Design review: a minibinder against an Rrf2 family transcriptional regulator

The chemical problem at this site is to cover a long, largely nonpolar surface that has charged groups scattered along its edges. Leucines, valines and a phenylalanine from several target helices and loops offer surface to bury, while arginines and carboxylates nearby need either a partner or access to water. The target is an Rrf2 family transcriptional regulator from the Terrabacteria group, and the sequence may represent just one domain of it.

Target sequence: MRLSRNAHYAIRTVLDLSQRGRGRSAEIAERQGIPPAYMAKVVQGLSRAGILRTYRGTHGGVQLARSPGAVTLRDVVEASEGPFAINLCAAWGDCPCAQPCPVRATLARVQATLERELAGVTVADLAADAAGLSRGQGAR

The starting binder has 65 residues and lays two helices against this surface.

Starting sequence: SSRPSVSELLDNLRDAKEDFKDTFGEDLDKVDDPAAKKGFEKIAKRLEDKFDFLIDVLEDFLDLN

A model of the two together, with the target as the first chain:
Amino acid sequence: MRLSRNAHYAIRTVLDLSQRGRGRSAEIAERQGIPPAYMAKVVQGLSRAGILRTYRGTHGGVQLARSPGAVTLRDVVEASEGPFAINLCAAWGDCPCAQPCPVRATLARVQATLERELAGVTVADLAADAAGLSRGQGAR
Amino acid sequence: SSRPSVSELLDNLRDAKEDFKDTFGEDLDKVDDPAAKKGFEKIAKRLEDKFDFLIDVLEDFLDLN
Repeated sequence: MRLSRNAHYAIRTVLDLSQRGRGRSAEIAERQGIPPAYMAKVVQGLSRAGILRTYRGTHGGVQLARSPGAVTLRDVVEASEGPFAINLCAAWGDCPCAQPCPVRATLARVQATLERELAGVTVADLAADAAGLSRGQGAR
Repeated sequence: SSRPSVSELLDNLRDAKEDFKDTFGEDLDKVDDPAAKKGFEKIAKRLEDKFDFLIDVLEDFLDLN
């Protein structure tokens, strides 16, 4: 199964745009090795989430709708794969457990950890890491 | 202050996955109702799949950059 392909391609797309400013989706797909079928889905998901802005016509294309420092890894992944709402009982209103909930604390902790880790990394951070511009942690 | 790297994020996700598996397993051992236990097992599998998905995405990023 290829569950990571859309998110992987979404990350490549936003990195490309962070470096080049804007471009046509077909050109980005060519540079990044993204099959056209996936690229259309990727652009649609990122645009629907407010990460990309699309333009039609001869000078059309896509660009980031927000600065690279304002777009988190969480934003990009959720645009591609849907929300990481692991608190399923609260999200769905259909709790399968009896009260008190035996796993509530564990699920809350995991949710908080995922949100923190994914929201703590921006497209700007990814771009710096890819370019080899990251400051070493040993530079404290 | 230091900025998180993709490699550091990946390590944190791997650690979080293992901690989840251990802790959730202990919680689940305390559940007597078979139907509730089965429901929570499905939730655990979905969450493990989400961890595996994120780890796979970040591993692919590191392989390309």

All structures and outcomes here are computed: a score for the predicted interface, rather than an experiment, decides each verdict. Each trial modifies the incumbent, meaning the best design so far, and is compared with it. Changes always refer to binder residues.

Trial 1. L54T with L64A gives a poorer predicted binder, and the incumbent stays. In helix 2, L54 lies against a nonpolar cluster formed by target V77, F84 and L118, of which the smaller, more polar threonine reaches only L118. Near the end of the same helix, L64 rests on target R12, whereas alanine finds no lasting partner. Binder F20, F40 and R46 pick up contacts, while F24, V31 and F40 lose some. Reduced nonpolar burial is a plausible cause, though the cost cannot be divided between the two changes.

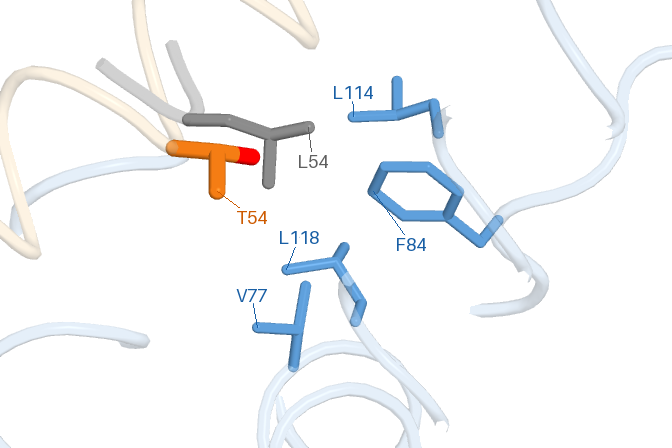
L54T beside target V77, F84, L114 and L118, with the old side chain in gray, the new one in orange and target residues in blue. Each close-up shows one of several predicted models, with close polar atoms joined by dashes; the text counts only contacts that most of the models share.

Trial 2. D27Q is predicted to impair binding and is dropped. At the end of helix 1, D27 sits against target P102 and V103 and hydrogen bonds to target T106. Glutamine retains only the V103 contact. Although an amide can also hydrogen bond, it is uncharged and sits one carbon farther out, so the short carboxylate probably fits the start of this target helix better.

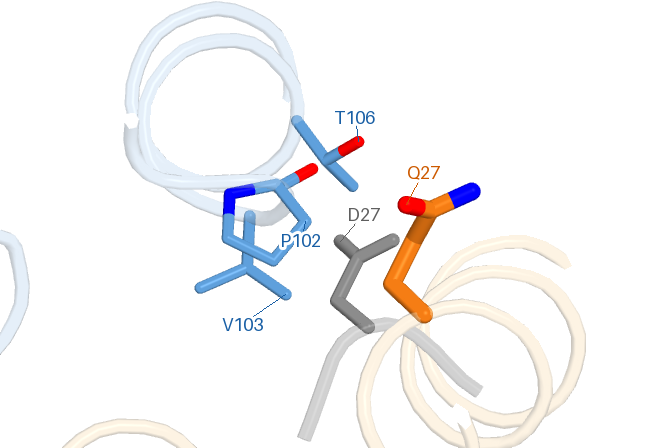
D27Q with target P102, V103 and T106.

Trial 3. With R3Q and V31F, computed binding goes down sharply, and neither is kept. R3, in the N-terminal loop, forms a salt bridge with target D125 that neutral glutamine cannot make, and Q3 has no stable contact at all. In the loop between the helices, F31 keeps the valine's contact with target P102 and adds C97, but binder F40 loses its hold on P102. The lost charge pair, the intrusion of a large ring, or both could be responsible.

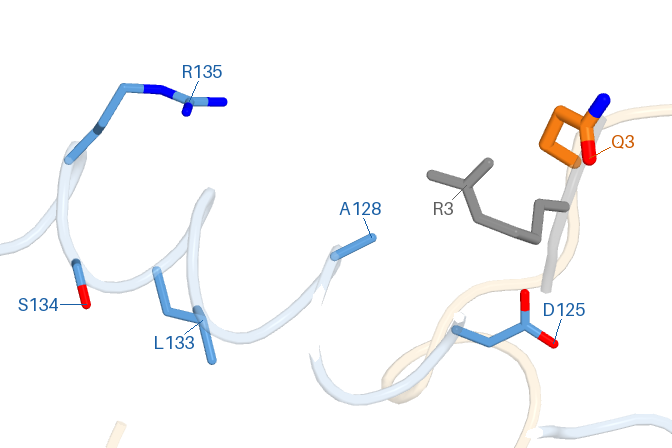
R3Q with target D125, A128, L133, S134 and R135.

Trial 4. V57L is predicted to improve binding and becomes the incumbent. From helix 2, valine only grazes A7, H8 and I11 on the target's N-terminal helix. Leucine extends one carbon farther and settles against all three, and binder P4 also gains a contact with target D125. The likely benefit is that a loosely filled space is now occupied, with no polar group buried in the process.

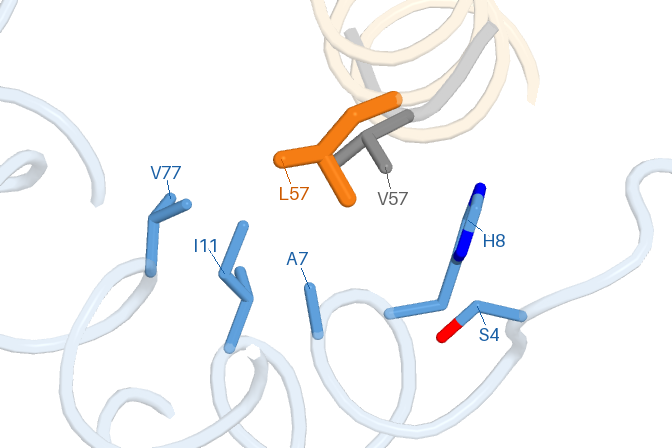
V57L with target S4, A7, H8, I11 and V77.

Trial 5. A36V is inferior by the score, so alanine remains. This helix 2 residue only brushes target P96 and C97, while valine makes a steady contact with target W92. Binder R46, L47 and D56 gain contacts too, but N12 loses its hydrogen bond and packing with target E117. The local contacts do not explain the decline. Valine's branching is less favorable in a helix, and its added bulk may shift how the binder sits.

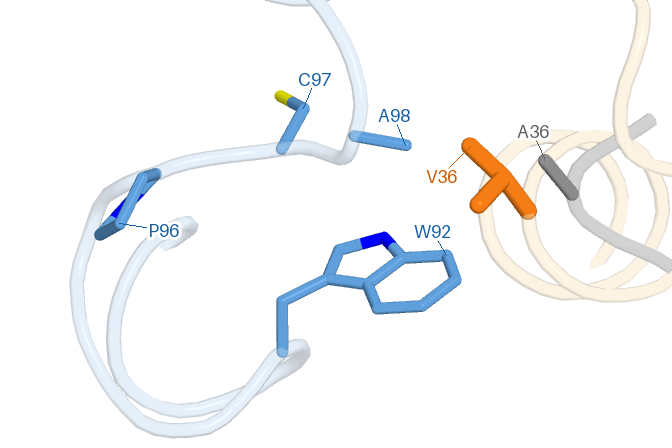
A36V with target W92, P96, C97 and A98.

Trial 6. F51H leaves computed binding about level, and the incumbent is retained. F51, midway along helix 2, covers target V110 and L114, whereas the smaller, more polar histidine meets only L114. Binder F40 gains target W92 and R104, and R46 gains I86, while L9 loses V121 and N12 loses E117. These shifts may offset one another. The phenyl ring appears dispensable, and losing the N12 hydrogen bond does not always bring a net penalty.

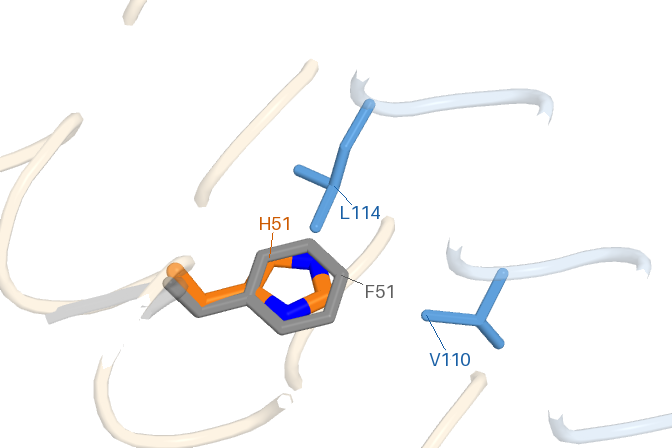
F51H with target V110 and L114.

Trial 7. S5Y together with F51M yields a better predicted binder, and both are carried forward. At the start of helix 1, serine hardly reaches target D129. Tyrosine lies against target D125, D129 and R135, with a hydrogen bond from its backbone to D129 and another to the backbone of target G136. Around it, binder R3 gains D129, P4 trades D125 for R135, and E8 forms a salt bridge with R135. Flexible, nonpolar M51 preserves the contacts with target V110 and L114. The new contacts cluster around Y5, which suggests that it anchors the target's C-terminal segment, but the trial does not isolate its contribution.

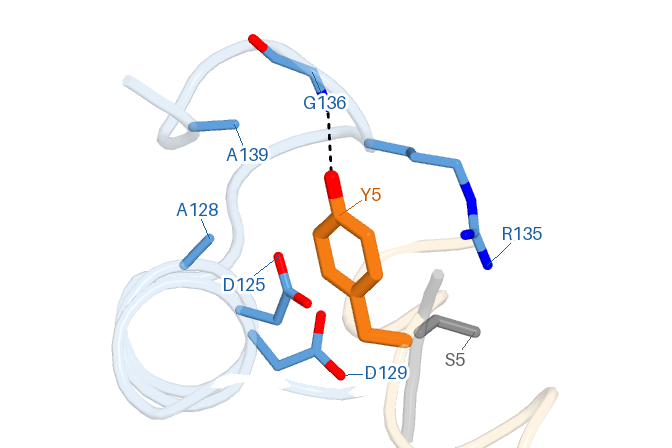
S5Y with target D125, A128, D129, R135, G136 and A139.

Trial 8. The pair F61Y and N65D is predicted to impair binding and is set aside. Late in helix 2, F61 nestles against target L126, D129 and A130. Tyrosine instead faces target H8, I11 and L15, perhaps because its hydroxyl is hard to accommodate in the original spot. At the C-terminus, D65 gives up the asparagine's contact with target A130 and adds negative charge in the region of target D129. Binder V6 also loses D129, and D60 loses H8. Either change could loosen this end of the interface.

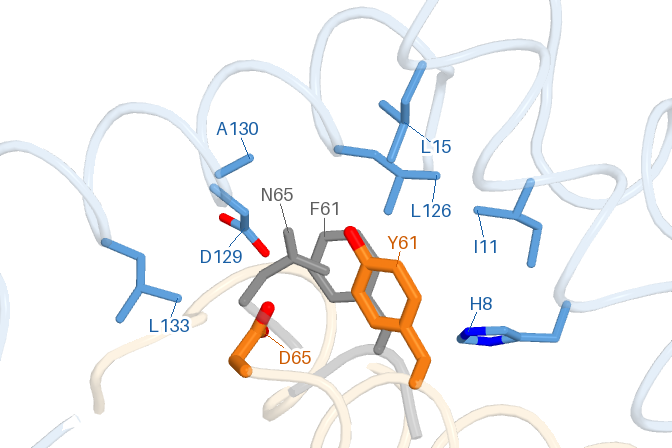
F61Y and N65D with target H8, I11, L15, L126, D129, A130 and L133.

Trial 9. Computed binding goes down with F53R, which is not adopted. From helix 2, the phenylalanine covers target L3, A7 and E81. Arginine forms a salt bridge with E81 but abandons the other two, and binder L47 loses target Q111. A charge pair must repay the cost of removing water from both partners, and this one apparently cannot replace the burial that the ring provides.

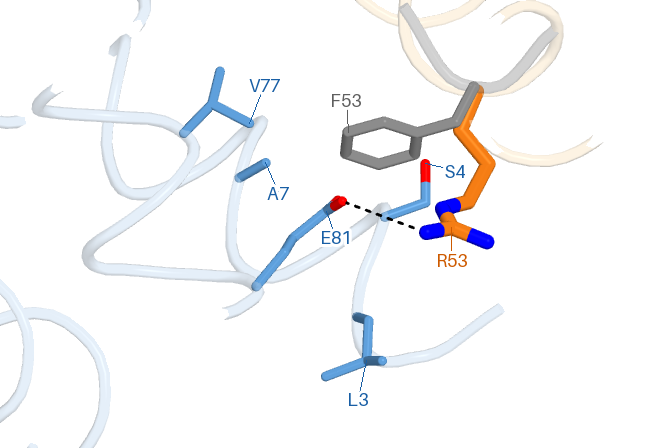
F53R with target L3, S4, A7, V77 and E81.

Trial 10. T23I makes a poorer predicted binder, so threonine stays. Both side chains touch target T106 from helix 1, but with isoleucine the salt bridge between binder D19 and target R109 disappears. Threonine hydrogen bonds to R109 in the starting model, although that bond is not seen in the incumbent. A small polar residue here may leave the arginine well placed to meet D19, where a larger hydrocarbon disturbs it.

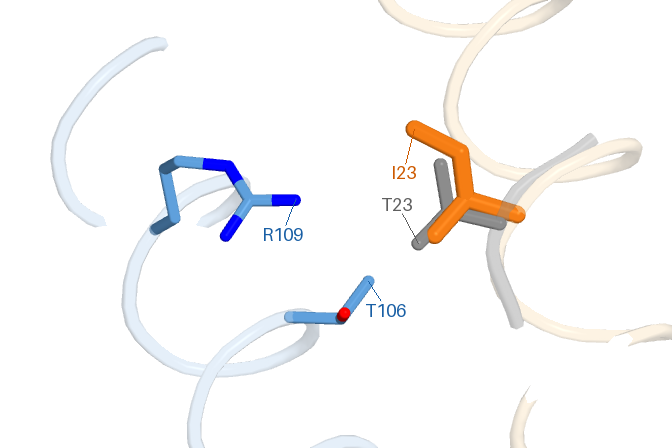
T23I with target T106 and R109.

Trial 11. R3H with F40L scores about the same as the incumbent and is not taken up. Arginine now simply rests against target D129, and histidine does likewise. In helix 2, L40 keeps the ring's contacts with target C97 and V103 and adds P96. Binder V31 gains target P102, while R46 loses I86 and L47 loses L107 and Q111. Unless the two changes cancel, position 3 no longer needs a full positive charge, if it ever did, and position 40 accepts an aliphatic side chain.

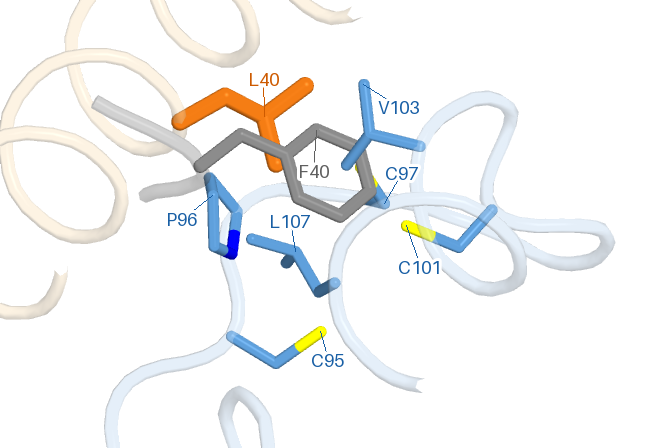
F40L with target C95, P96, C97, C101, V103 and L107.

Trial 12. D27F combined with A36M is far inferior by the score, and both are discarded. F27 still meets target P102 and V103 but cannot hydrogen bond to T106. M36 only skims target W92 and C97, where alanine has no steady partner. Binder F40 gains target P102, but T23 loses T106, F24 loses L107 and P4 loses R135. The result agrees with trials 2 and 5, in which replacing D27 or enlarging A36 is unfavorable alone, though their shares here are unknown.

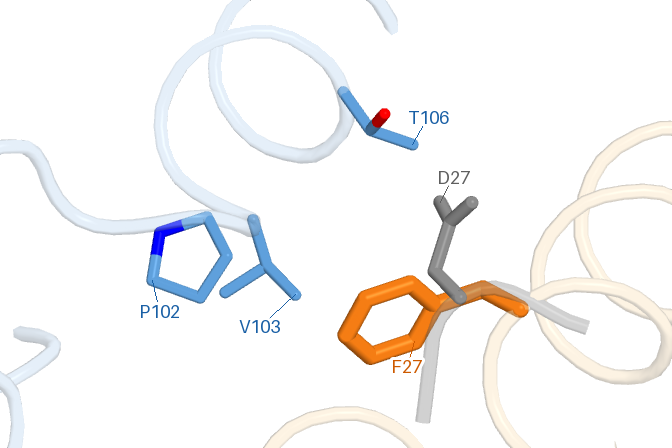
D27F with target P102, V103 and T106.

Trial 13. Y5F leaves predicted binding essentially unchanged, and tyrosine is retained. Phenylalanine preserves the contacts with target D125, D129 and R135, along with the backbone hydrogen bond to D129. Only the bond to the backbone of target G136 goes. The hydroxyl therefore seems to add little, and whatever this side chain contributes probably comes from its ring.

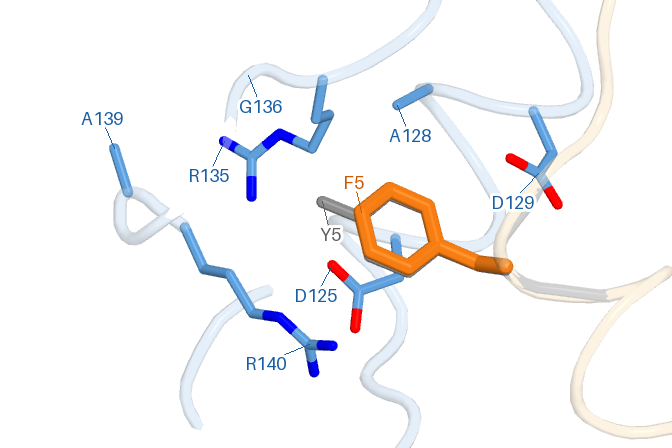
Y5F with target D125, A128, D129, R135, G136, A139 and R140.

Trial 14. Computed binding goes up with A16L and L54I, and the pair enters the incumbent. In helix 1, alanine scarcely reaches target T113 and L114, whereas leucine fits against both and against V110. In helix 2, L54 at this stage touches target F84 and L118, and isoleucine restores the contact with V77. Binder L13 also gains target L114 and E117, and F40 gains R104. Both changes plausibly tighten the nonpolar center, so neither can take sole credit. Isoleucine is branched like the threonine of trial 1, but it keeps leucine's size and hydrocarbon character.

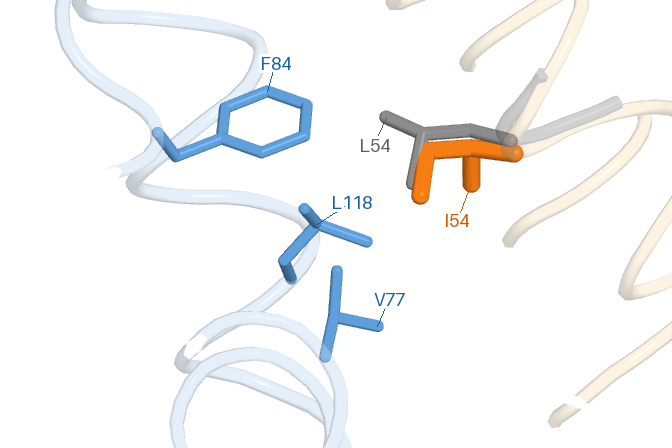
L54I with target V77, F84 and L118.

Trial 15. E8K with I43D has no clear effect on computed binding, and the incumbent stands. In helix 1, lysine forfeits the salt bridge that E8 makes with target R135 and finds no replacement. In helix 2, I43 contacts target A91, W92 and L107, while aspartate instead meets target L88 and hydrogen bonds to the backbone of C89. Binder F40 loses target R104. The contacts do not fully explain why such drastic changes are tolerated. The new hydrogen bond may compensate, and an exposed salt bridge may be worth little.

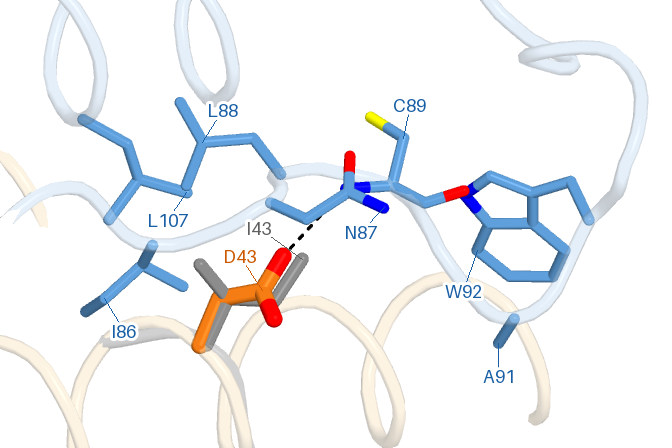
I43D with target I86, N87, L88, C89, A91, W92 and L107.

Trial 16. R3K and L64Y together are neither superior nor inferior by the score, so they are not carried forward. Lysine keeps the contact with target D129 and adds a hydrogen bond to its backbone. L64 by now only grazes target R12, whereas tyrosine lies against it and hydrogen bonds to both the side chain and backbone of target Q32. These bonds form at the ends of the binder, where competition from water probably limits their value.

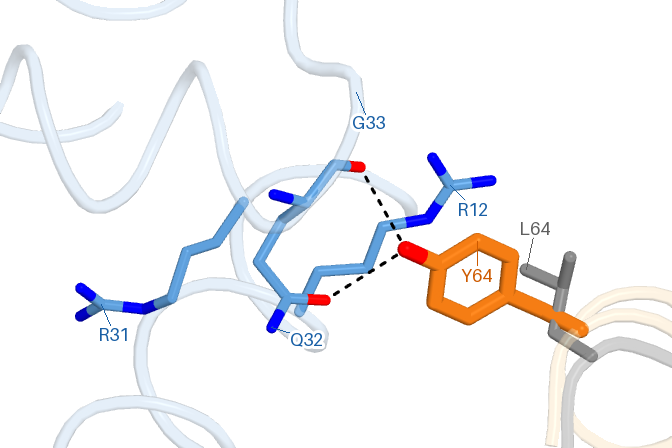
L64Y with target R12, R31, Q32 and G33.

The best design overall is the incumbent from trial 14, which carries S5Y, A16L, F51M, L54I and V57L. It is a far better predicted binder than the start, and its interface is modelled with confidence.

Final sequence: SSRPYVSELLDNLRDLKEDFKDTFGEDLDKVDDPAAKKGFEKIAKRLEDKMDFIIDLLEDFLDLN

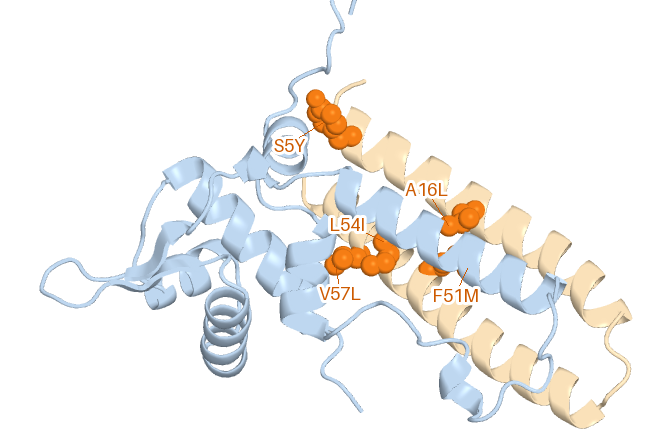
The whole final complex, with the target in pale blue, the binder in pale orange and the side chains that differ from the start as orange spheres.

For this target, the predictions favor a well-filled nonpolar center. Binder L16, F20, F24, L47 and M51 cover the target helix running from V103 to L114, although only positions 16 and 51 in that group are varied here. Position 54 appears to suit a leucine-sized hydrocarbon against target V77, F84 and L118. Leucine at 57, facing target A7, H8 and I11, is the one gain traced to a single change. Phenylalanine is favored at 53 and, less certainly, at 61, and an aromatic ring at 5 appears useful against target D125, D129 and R135.

Along the edge, the predictions favor short polar residues, with D27 bonding to target T106 and T23 sitting beside the salt bridge between binder D19 and target R109. They argue against enlarging A36, replacing D27 or T23 with something bulkier, and trading the ring at 53 for a charge pair. The combination of neutral glutamine at 3 and a ring at 31 is also best avoided. Positions 3, 8, 40, 43 and 64 tolerate some substitutions, though only paired trials show this, and extra hydrogen bonds at the binder's ends bring no clear predicted gain.